Client: The target is a putative DNA-binding domain-containing protein, possibly just one domain of it: MNLSLGQFQHAFIEALYSRPAPQLSGVTEQAAFAVYRNTVLAGCVDALRANFPSVCTLVGRAWMDETAAVYARQFPPSDPRLICYGATFPDFLEDIQSQHAVPYLADVARLDLHWTEAFSAPYETCLNLVELAGMTPSDLDHGCLPPRASARWYWCETHPVYTLWRCAREQVAWPHDQPWVGEGVLFVGTADGVCHQPLGKGGHAFLKACAAGQSLMQASELARHAETDLDFTEMLGRLMTAQAFRPLAFTGEHHHG

The starting minibinder is: MSSSKPYADMTPRERFDAFFEFLEGSIEDNDGEFDKGQEYAVAAYIGDNPDNAAELLEELKDLVEAGASGEEILDWLRERLAP

Predicted starting complex, target first:
């Protein structure tokens, strides 16, 4: 036995994910090891299928399993908790576009990922409506609405990605007369589960600006620039109902962390 | 052999050939049946290639309501959407 315990553990993990481990060739060449390795890979494939159910519906179980196995060999999990496994799976799907010719597949995968991120995020206190209603003009210039850790948003310019994701995830009929236009989505983790709703360009720009720590005035200007004829009050009301924000914060104020 | 060509750089023929091969495999893996997953993919392909998309989506809807097989859908694709 010429390996330290740490060297052996590392080589064994490499071999489990079908990576070269020549220092363990006697072990890795045994038929029993192959069965064990295939079981570990099957666990990764199961996790990817569970984490990307909308992708699985769009491409089918067989294609999903084969593709997930290829991914898992190249990008083994670093965390034994597989609930978040596959953070780069959307990028992988985008890289193989010429093999499937489904240009929105990576975008749908990003929505599946955002759902899981919203689900897994730590709880944070929501903004109080009384606090918002009491804002002054100075608060607009110096205050911001930081998004909650469980809020995730996405905008796709070219495809109705929310409709595609929702239909595939819920396995419902394609909407008759669905326009082929860009869509966005907001996910928010709440005590009652992950909520999701359509998000326009204005709402997306607003959330992005808020996440960057920009003032309410700046974020509102960016939102109106991004969406012609934006009904800002209606947009903000929808985001508030979705529980997207933490309490109001002010410029130069640092949250404890 | 890597196939990293972006979708935007593919010709219409390249897009059709790749999509058709993908869909054919998906149907074969589903025992020749055409179900909701393949329907979403075909609808999206039509939407992404907009010439007469409204007419083609209506034709797809009619084929689905009639219970078209995977082979019937593949034949229709070759006839109606091949460049």
């Amino acid at each position: 036995m010429n390996l330290s315990l740490g060297q052996f553990q590392h080589a064994f993990i490499e071999a489990l994910y079908s990576r070269p481990a020549p220092q363990l060739s006697g072990v890795t060449e045994q038929a029993a090891f192959a069965v064990y390795r295939n079981t570990v890979l099957a666990g990764c494939v199961d996790a990817l299928r569970a984490n990307f159910p909308s992708v699985c519906t769009l491409v089918g179980r067989a294609w999903m399993d084969e593709t997930a196995a290829v991914y898992a060999r190249q990008f083994p999990p670093s965390d034994p908790r597989l609930i978040c496994y596959g953070a780069t799976f959307p990028d992988f799907l985008e890289d193989i576009q010429s093999q499937h010719a489904v240009p929105y597949l990576a975008d749908v995968a990003r929505l599946d990922l955002h759902w899981t991120e919203a689900f897994s995020a730590p709880y944070e206190t929501c903004l109080n409506l009384v606090e918002l209603a009491g804002m002054t003009p100075s608060d607009l210039d110096h205050g911001c609405l930081p998004p909650r850790a469980s809020a995730r948003w996405y905008w796709c310019e070219t495809h109705p990605v929310y409709t595609l994701w929702r239909c595939a995830r819920e396995q419902v009929a394609w909407p008759h007369d669905q326009p082929w236009v860009g869509e966005g989505v907001l996910f928010v983790g709440t005590a009652d589960g992950v909520c999701h709703q359509p998000l326009g360009k204005g709402g997306h720009a607003f959330l992005k600006a808020c996440a960057a720590g920009q003032s309410l005035m700046q974020a509102s200007e960016l939102a109106r620039h991004a969406e012609t004829d934006l009904d800002f009050t209606e947009m903000l009301g929808r985001l508030m109902t979705a529980q997207a924000f933490r309490p109001l914060a002010f410029t130069g104020e640092h949250h404890h962390g | 052999m890597s196939s990293s060509k972006p979708y935007a750089d593919m010709t219409p023929r390249e897009r059709f050939d790749a999509f058709f091969e993908f869909l054919e495999g998906s149907i074969e893996d589903n025992d020749g049946e055409f179900d909701k997953g393949q329907e979403y993919a075909v609808a999206a392909y039509i939407g992404d290639n907009p010439d007469n998309a409204a007419e083609l989506l209506e034709e797809l809807k009619d084929l689905v309501e009639a219970g078209a097989s995977g082979e019937e859908i593949l034949d229709w694709l070759r006839e109606r959407l091949a460049p």

Consultant: All the structures and binding outcomes here are computed, not measured.

Client: Say what leucine in place of the binder's Ala18 does to the interaction.

Consultant: It loosens the predicted interaction. Alanine, in the first helix, only grazes the target from Ser98 to Ala101. With leucine, no reliable bound arrangement emerges, perhaps because its branched side chain fits poorly there.

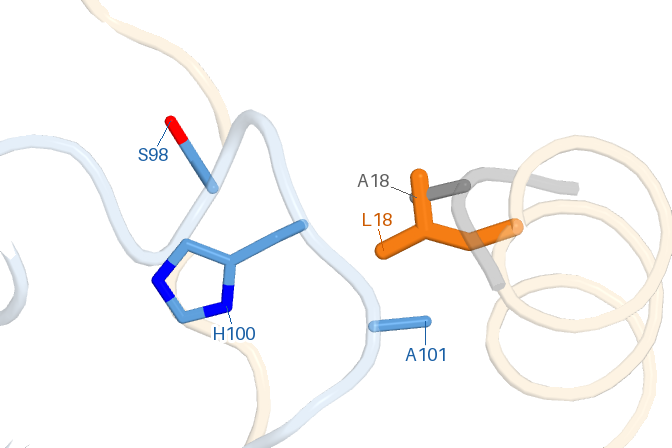
Leucine in place of Ala18 near target Ser98, His100 and Ala101, with the old side chain gray, the new one orange and target residues blue. Each close-up shows one of several predicted models, with close polar atoms joined by dashes; a bond that most other predictions lack is treated as absent in the text.

Client: Does a candidate with glutamate in place of Ala54 lose or gain affinity?

Consultant: It gains a great deal of predicted affinity and becomes the running best. Neither residue at this third-helix position keeps contact with the target, so the effect seems indirect. Binder Ala18 now rests against target His100, and binder Lys36 hydrogen-bonds to the backbone of target Gln171. Binder Tyr7 shifts its backbone hydrogen bond from target Gln97 to Ser98, while binder Tyr40 stops packing against target Val172.

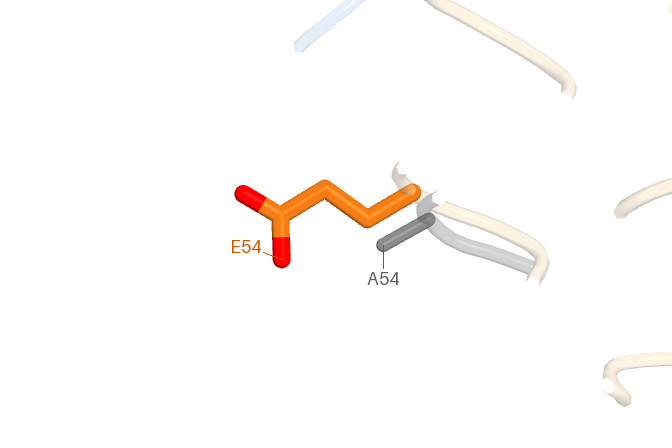
Glutamate in place of Ala54, with no target residue close enough to draw.

Client: Should I expect asparagine in place of Lys36 to leave binding intact?

Consultant: No, expect it to be much worse. In the second helix, asparagine keeps lysine's hydrogen bond to the backbone of target Gln171, so that bond alone is apparently not enough. Elsewhere, binder Tyr7 loses its bond to target Ser98, and binder Ala18 leaves target His100.

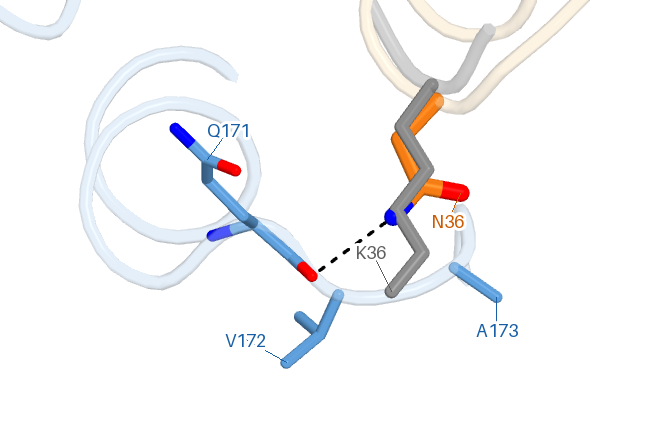
Asparagine in place of Lys36, near target Gln171, Val172 and Ala173.

Client: How would leucine in place of Gly37 change the interaction?

Consultant: It would greatly weaken it in the model, leaving no dependable pose. This second-helix glycine skims target Thr57 and Leu58, where there may be little room for a side chain.

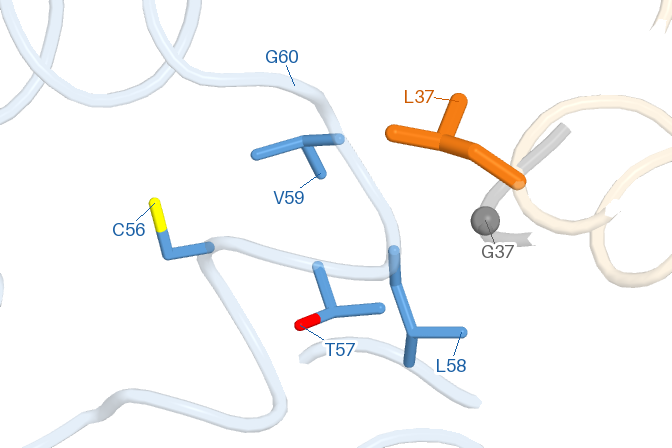
Leucine in place of Gly37, beside target Cys56 through Gly60.

Client: With tyrosine in place of Arg15, does binding go down?

Consultant: Yes, predicted binding falls sharply. Arginine, in the first helix, only brushes target Ala101, yet with tyrosine the complex cannot be placed with confidence. So light a contact does not explain the loss.

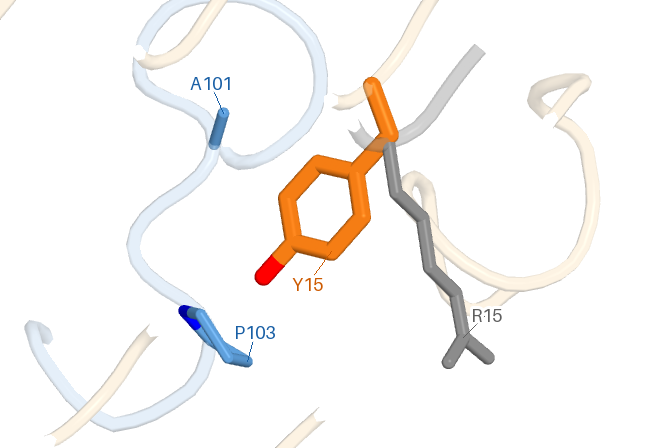
Tyrosine in place of Arg15, near target Ala101 and Pro103.

Client: Say what glutamine in place of Glu39 does.

Consultant: It loosens the modelled interaction considerably. Removing this second-helix charge ends a faint contact with target Trp174. Binder Tyr7 and Asp48 also lose their hydrogen bonds to target Ser98 and His159, respectively, and binder Ala18 leaves target His100. The charge may help indirectly.

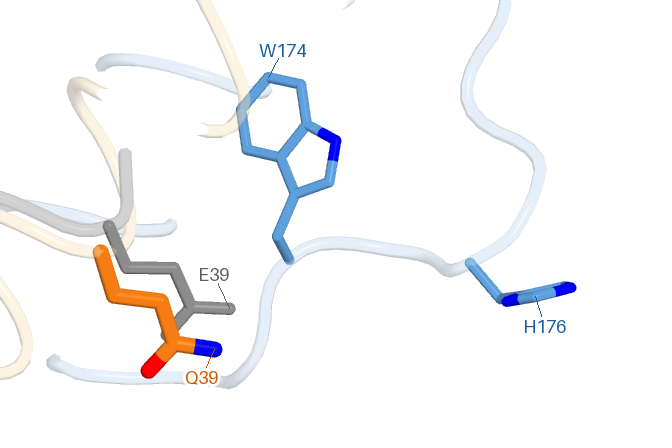
Glutamine in place of Glu39, near target Trp174 and His176.

Client: Does methionine in place of Tyr7 lose or gain affinity?

Consultant: It loses much of its predicted affinity. From the binder's opening loop, tyrosine lies against target Ala101 and Pro103 and bonds through its backbone to Ser98. Methionine gives no convincing pose, suggesting that a flexible hydrophobic chain cannot replace the ring.

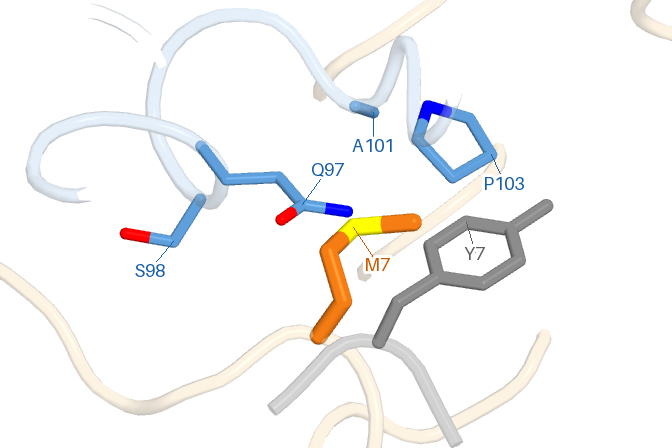
Methionine in place of Tyr7, near target Gln97, Ser98, Ala101 and Pro103.

Client: Should I expect valine in place of Arg15 to preserve binding or change it?

Consultant: Expect a large change for the worse. Valine brushes target Ala101 as arginine does. Binder Tyr7 gains contact with target Gln97 but loses its Ser98 bond, while binder Ala18 and Ala43 leave target His100 and Trp174, respectively. Given the tyrosine result too, arginine's charge or reach may support the binder's shape.

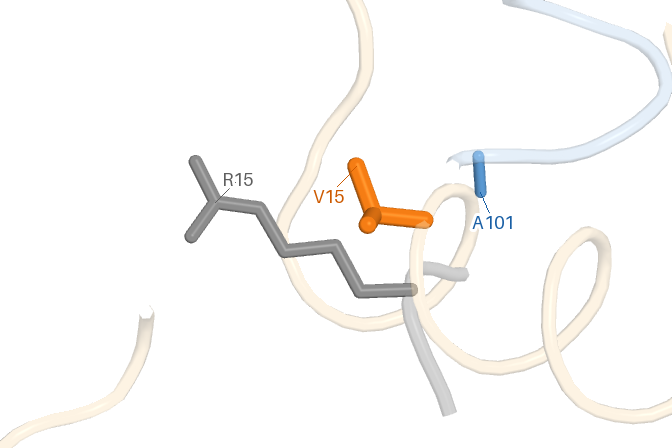
Valine in place of Arg15, near target Ala101.

Client: How would isoleucine in place of Gly37 affect the interaction?

Consultant: It would weaken the predicted interaction severely. Like leucine, it yields no trustworthy pose, which supports the idea that this helix passes too close to target Thr57 and Leu58 for bulk.

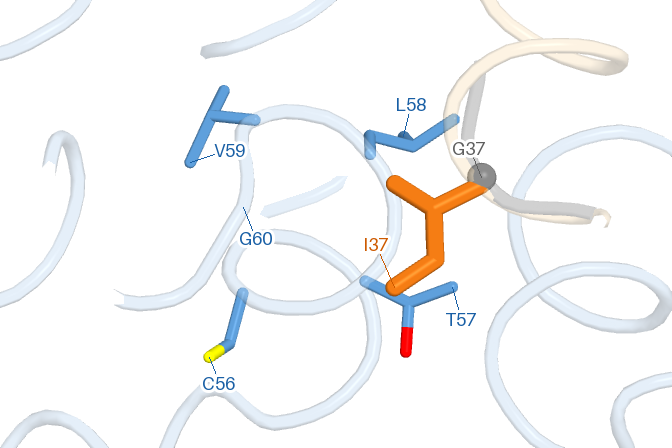
Isoleucine in place of Gly37, laid onto the earlier design's pose beside target Cys56 through Gly60.

Client: With arginine in place of Pro6, does binding drop?

Consultant: Yes, steeply, in the prediction. Proline, in the opening loop, grazes target Ser98, whereas arginine forms a salt bridge with target Glu94. However, binder Tyr7 shifts from target Ser98 to Gln97, binder Ala18 leaves target His100, and binder Asp48 loses a hydrogen bond to target Trp180. Proline's rigidity may matter more than the new charge pair.

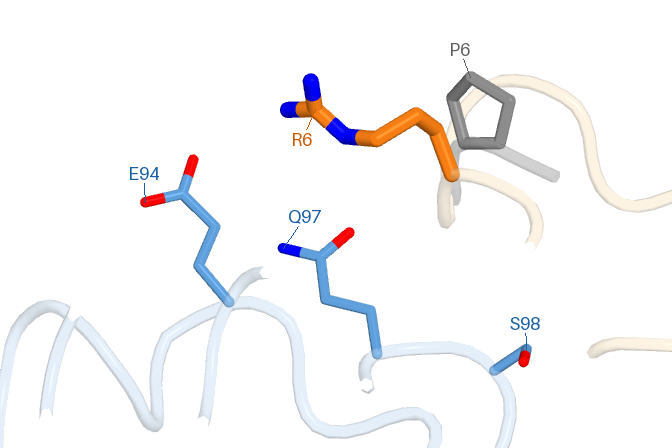
Arginine in place of Pro6, near target Glu94, Gln97 and Ser98.

Client: Say what tyrosine in place of Ser3 does.

Consultant: It markedly loosens the computed interaction. Serine has no lasting target contact, while tyrosine leans on target Gln97 and makes a backbone hydrogen bond to it. Binder Phe22 and Tyr40 gain some packing, but binder Tyr7 loses target Ser98 and Ala101, and binder Met10 also leaves Ser98. The new contact may pull the opening loop out of position.

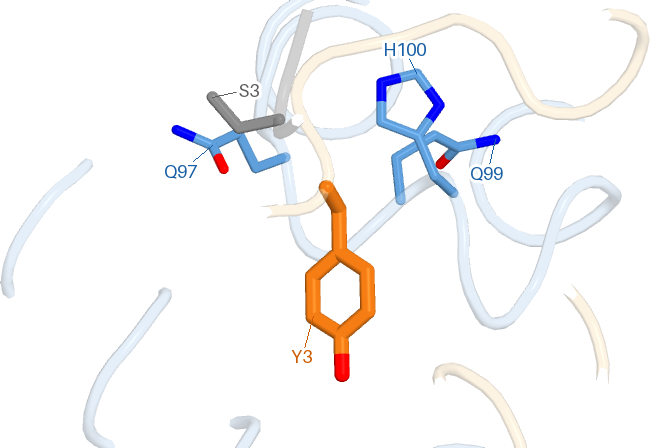
Tyrosine in place of Ser3, near target Gln97, Gln99 and His100.

Client: Does valine in place of Ala18 lose or gain affinity?

Consultant: It loses heavily in predicted affinity, despite extending alanine's contact with target His100 to Gln99 and Ala101. Binder Tyr7 trades its Ser98 bond and Pro103 contact for packing against target Gln97 and Ser98. Binder Lys36 trades its Gln171 bond for contact with target Val172. As with leucine, branching near the backbone may fit awkwardly.

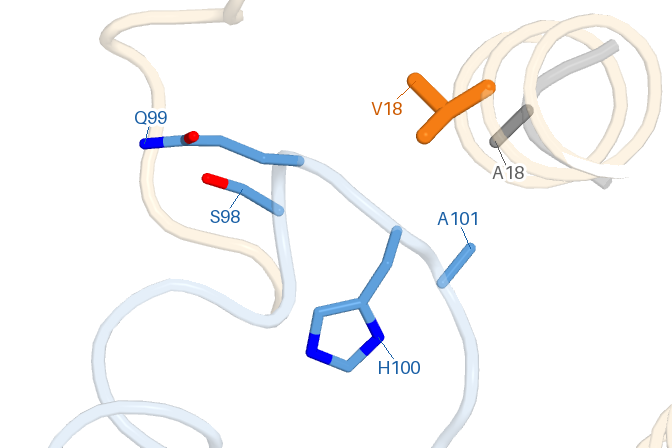
Valine in place of Ala18, beside target Ser98 through Ala101.

Client: Should I expect serine in place of Tyr7 to leave binding intact?

Consultant: No, expect it to be far weaker, with no reliable pose. Serine offers a hydroxyl but little surface to cover target Ala101 and Pro103. Together with methionine, this points to the aromatic ring as important.

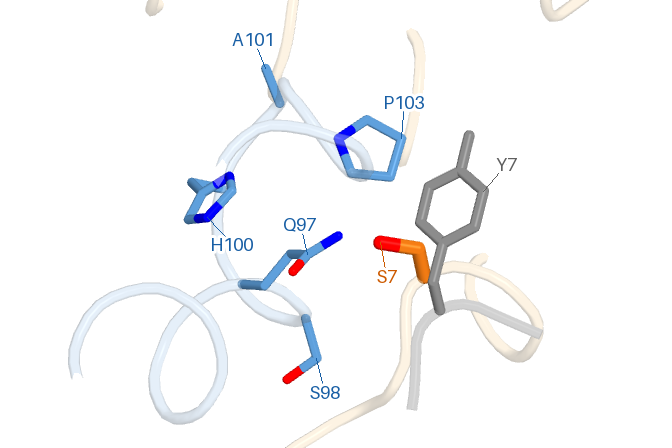
Serine in place of Tyr7, near target Gln97, Ser98, His100, Ala101 and Pro103.

Client: How would serine in place of Ala43 alter the interaction?

Consultant: It would weaken it substantially in the model. Both residues sit against target Trp174, but a hydroxyl may suit that ring, and the binder's second helix, less well than a plain methyl. Other contacts reshuffle: binder Tyr40 gains a backbone bond to target Tyr104, for example, while binder Asp48 loses its bond to target His159.

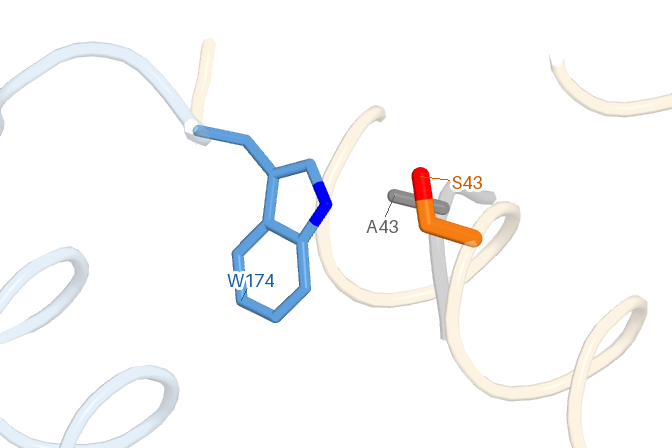
Serine in place of Ala43, beside target Trp174.

Client: With tyrosine in place of Lys36, does binding go down?

Consultant: Yes, predicted binding drops a long way. Tyrosine lies against target Thr57 and Gln171 but gives up the hydrogen bond to Gln171. Despite new contacts elsewhere, binder Tyr7 loses target Pro103 and its Ser98 bond, and binder Ala18 leaves target His100. Since asparagine also fares badly, lysine's charge or flexible length may be what counts.

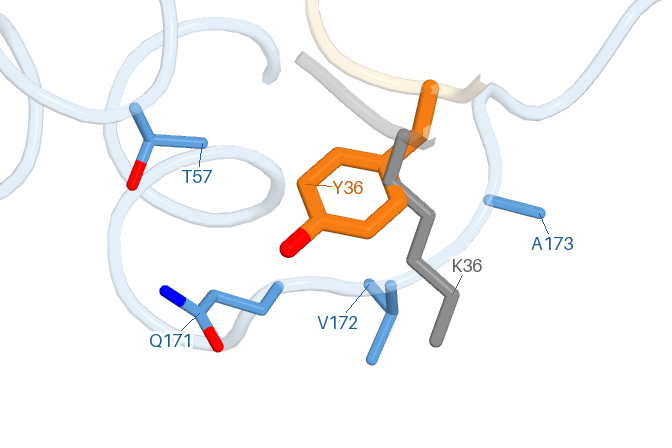
Tyrosine in place of Lys36, near target Thr57, Gln171, Val172 and Ala173.

Client: Say what leucine in place of Ala41 does.

Consultant: It tightens the predicted interaction, and this candidate, which retains Glu54, becomes the running best. Alanine, in the second helix, scarcely reaches target Leu58 and Tyr104. Leucine nestles against Leu58 and Val102, probably filling a hydrophobic gap, and binder Ala18 gains target Ala101. Binder Tyr7 loses its Ser98 bond and Ala101 contact, and binder Met10 leaves target Ser98, so those contacts appear dispensable.

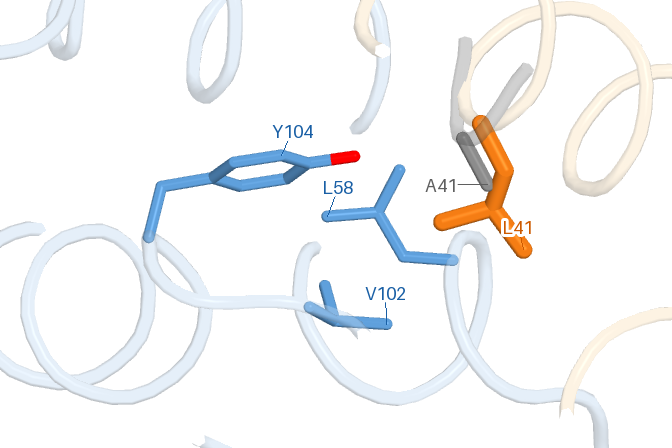
Leucine in place of Ala41, near target Leu58, Val102 and Tyr104.

Client: Does glutamine in place of Leu57 lose or gain affinity against the new running best?

Consultant: Neither: predicted affinity stays about level, so leucine remains. Both residues only skim target Trp174 and His176 from the third helix, and this edge of the interface seems to tolerate a polar side chain.

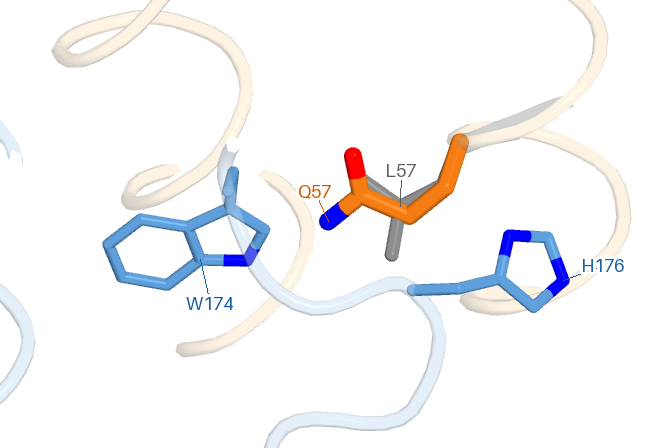
Glutamine in place of Leu57, near target Trp174 and His176.

Client: Should I expect glutamate in place of Ala18 to preserve binding or change it?

Consultant: Expect it to stay about the same, so alanine remains. Both residues rest against target His100 and Ala101. Size alone therefore seems not to explain the leucine and valine results. Glutamate branches farther out and may bend toward solvent, though it also sits in a different background, with Leu41 present.

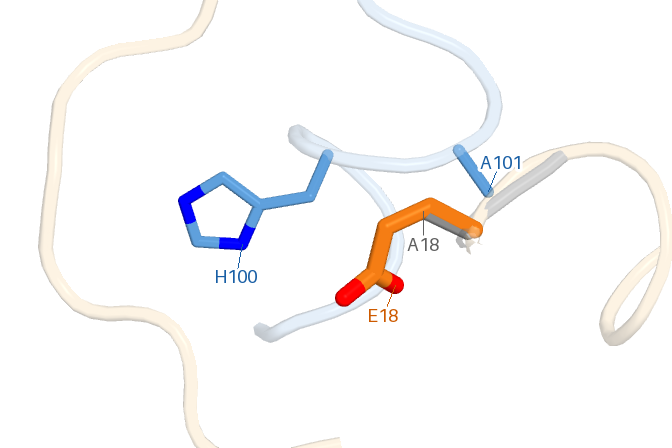
Glutamate in place of Ala18, beside target His100 and Ala101.

Client: Which design comes out best overall?

Consultant: The one with glutamate in place of Ala54 and leucine in place of Ala41. It is predicted to bind far better than the start, with a confidently modelled interface: MSSSKPYADMTPRERFDAFFEFLEGSIEDNDGEFDKGQEYLVAAYIGDNPDNAEELLEELKDLVEAGASGEEILDWLRERLAP

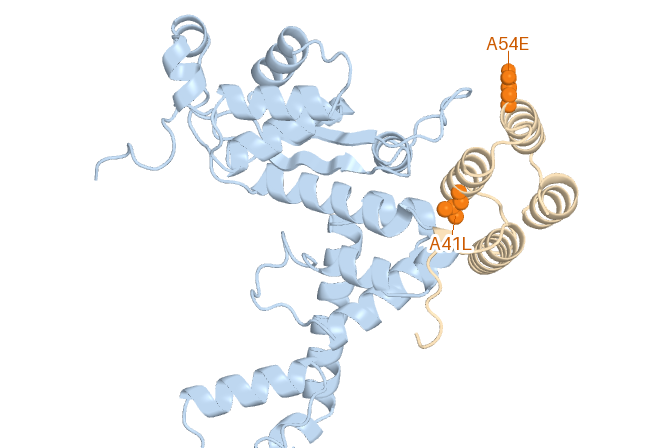
The whole final complex, with the target pale blue, the binder pale orange and side chains that differ from the start as orange spheres.

Client: What does this target want from a binder?

Consultant: The predictions favor a hydrophobic and aromatic center. Binder Phe22 covers target Val59, Trp63, Ala101 and Val102, with binder Leu41 against Leu58 and Val102. Binder Tyr40 spans target Thr57, Leu58 and the region from Cys167 to Val172, hydrogen-bonding to the backbones of those two end residues. Small alanines at binder positions 43 and 44 meet the rings of target Trp174, Tyr104 and Trp180, and binder Asp48 bonds to Trp180. The roles of Phe22, Tyr40, Ala44 and Asp48 rest on contacts alone, since no candidate changes them.

Around target His100, the predictions favor the binder's Tyr7 ring and alanine or glutamate at position 18, with binder Lys5 and Met10 adding contacts. They also favor keeping the binder's Ser3, Pro6, Arg15, Lys36, Glu39 and Glu54, even where direct contact is slight or absent. They disfavor bulk at position 37, leucine or valine at 18, serine at 43, and new contacts that come at the expense of the surrounding fit.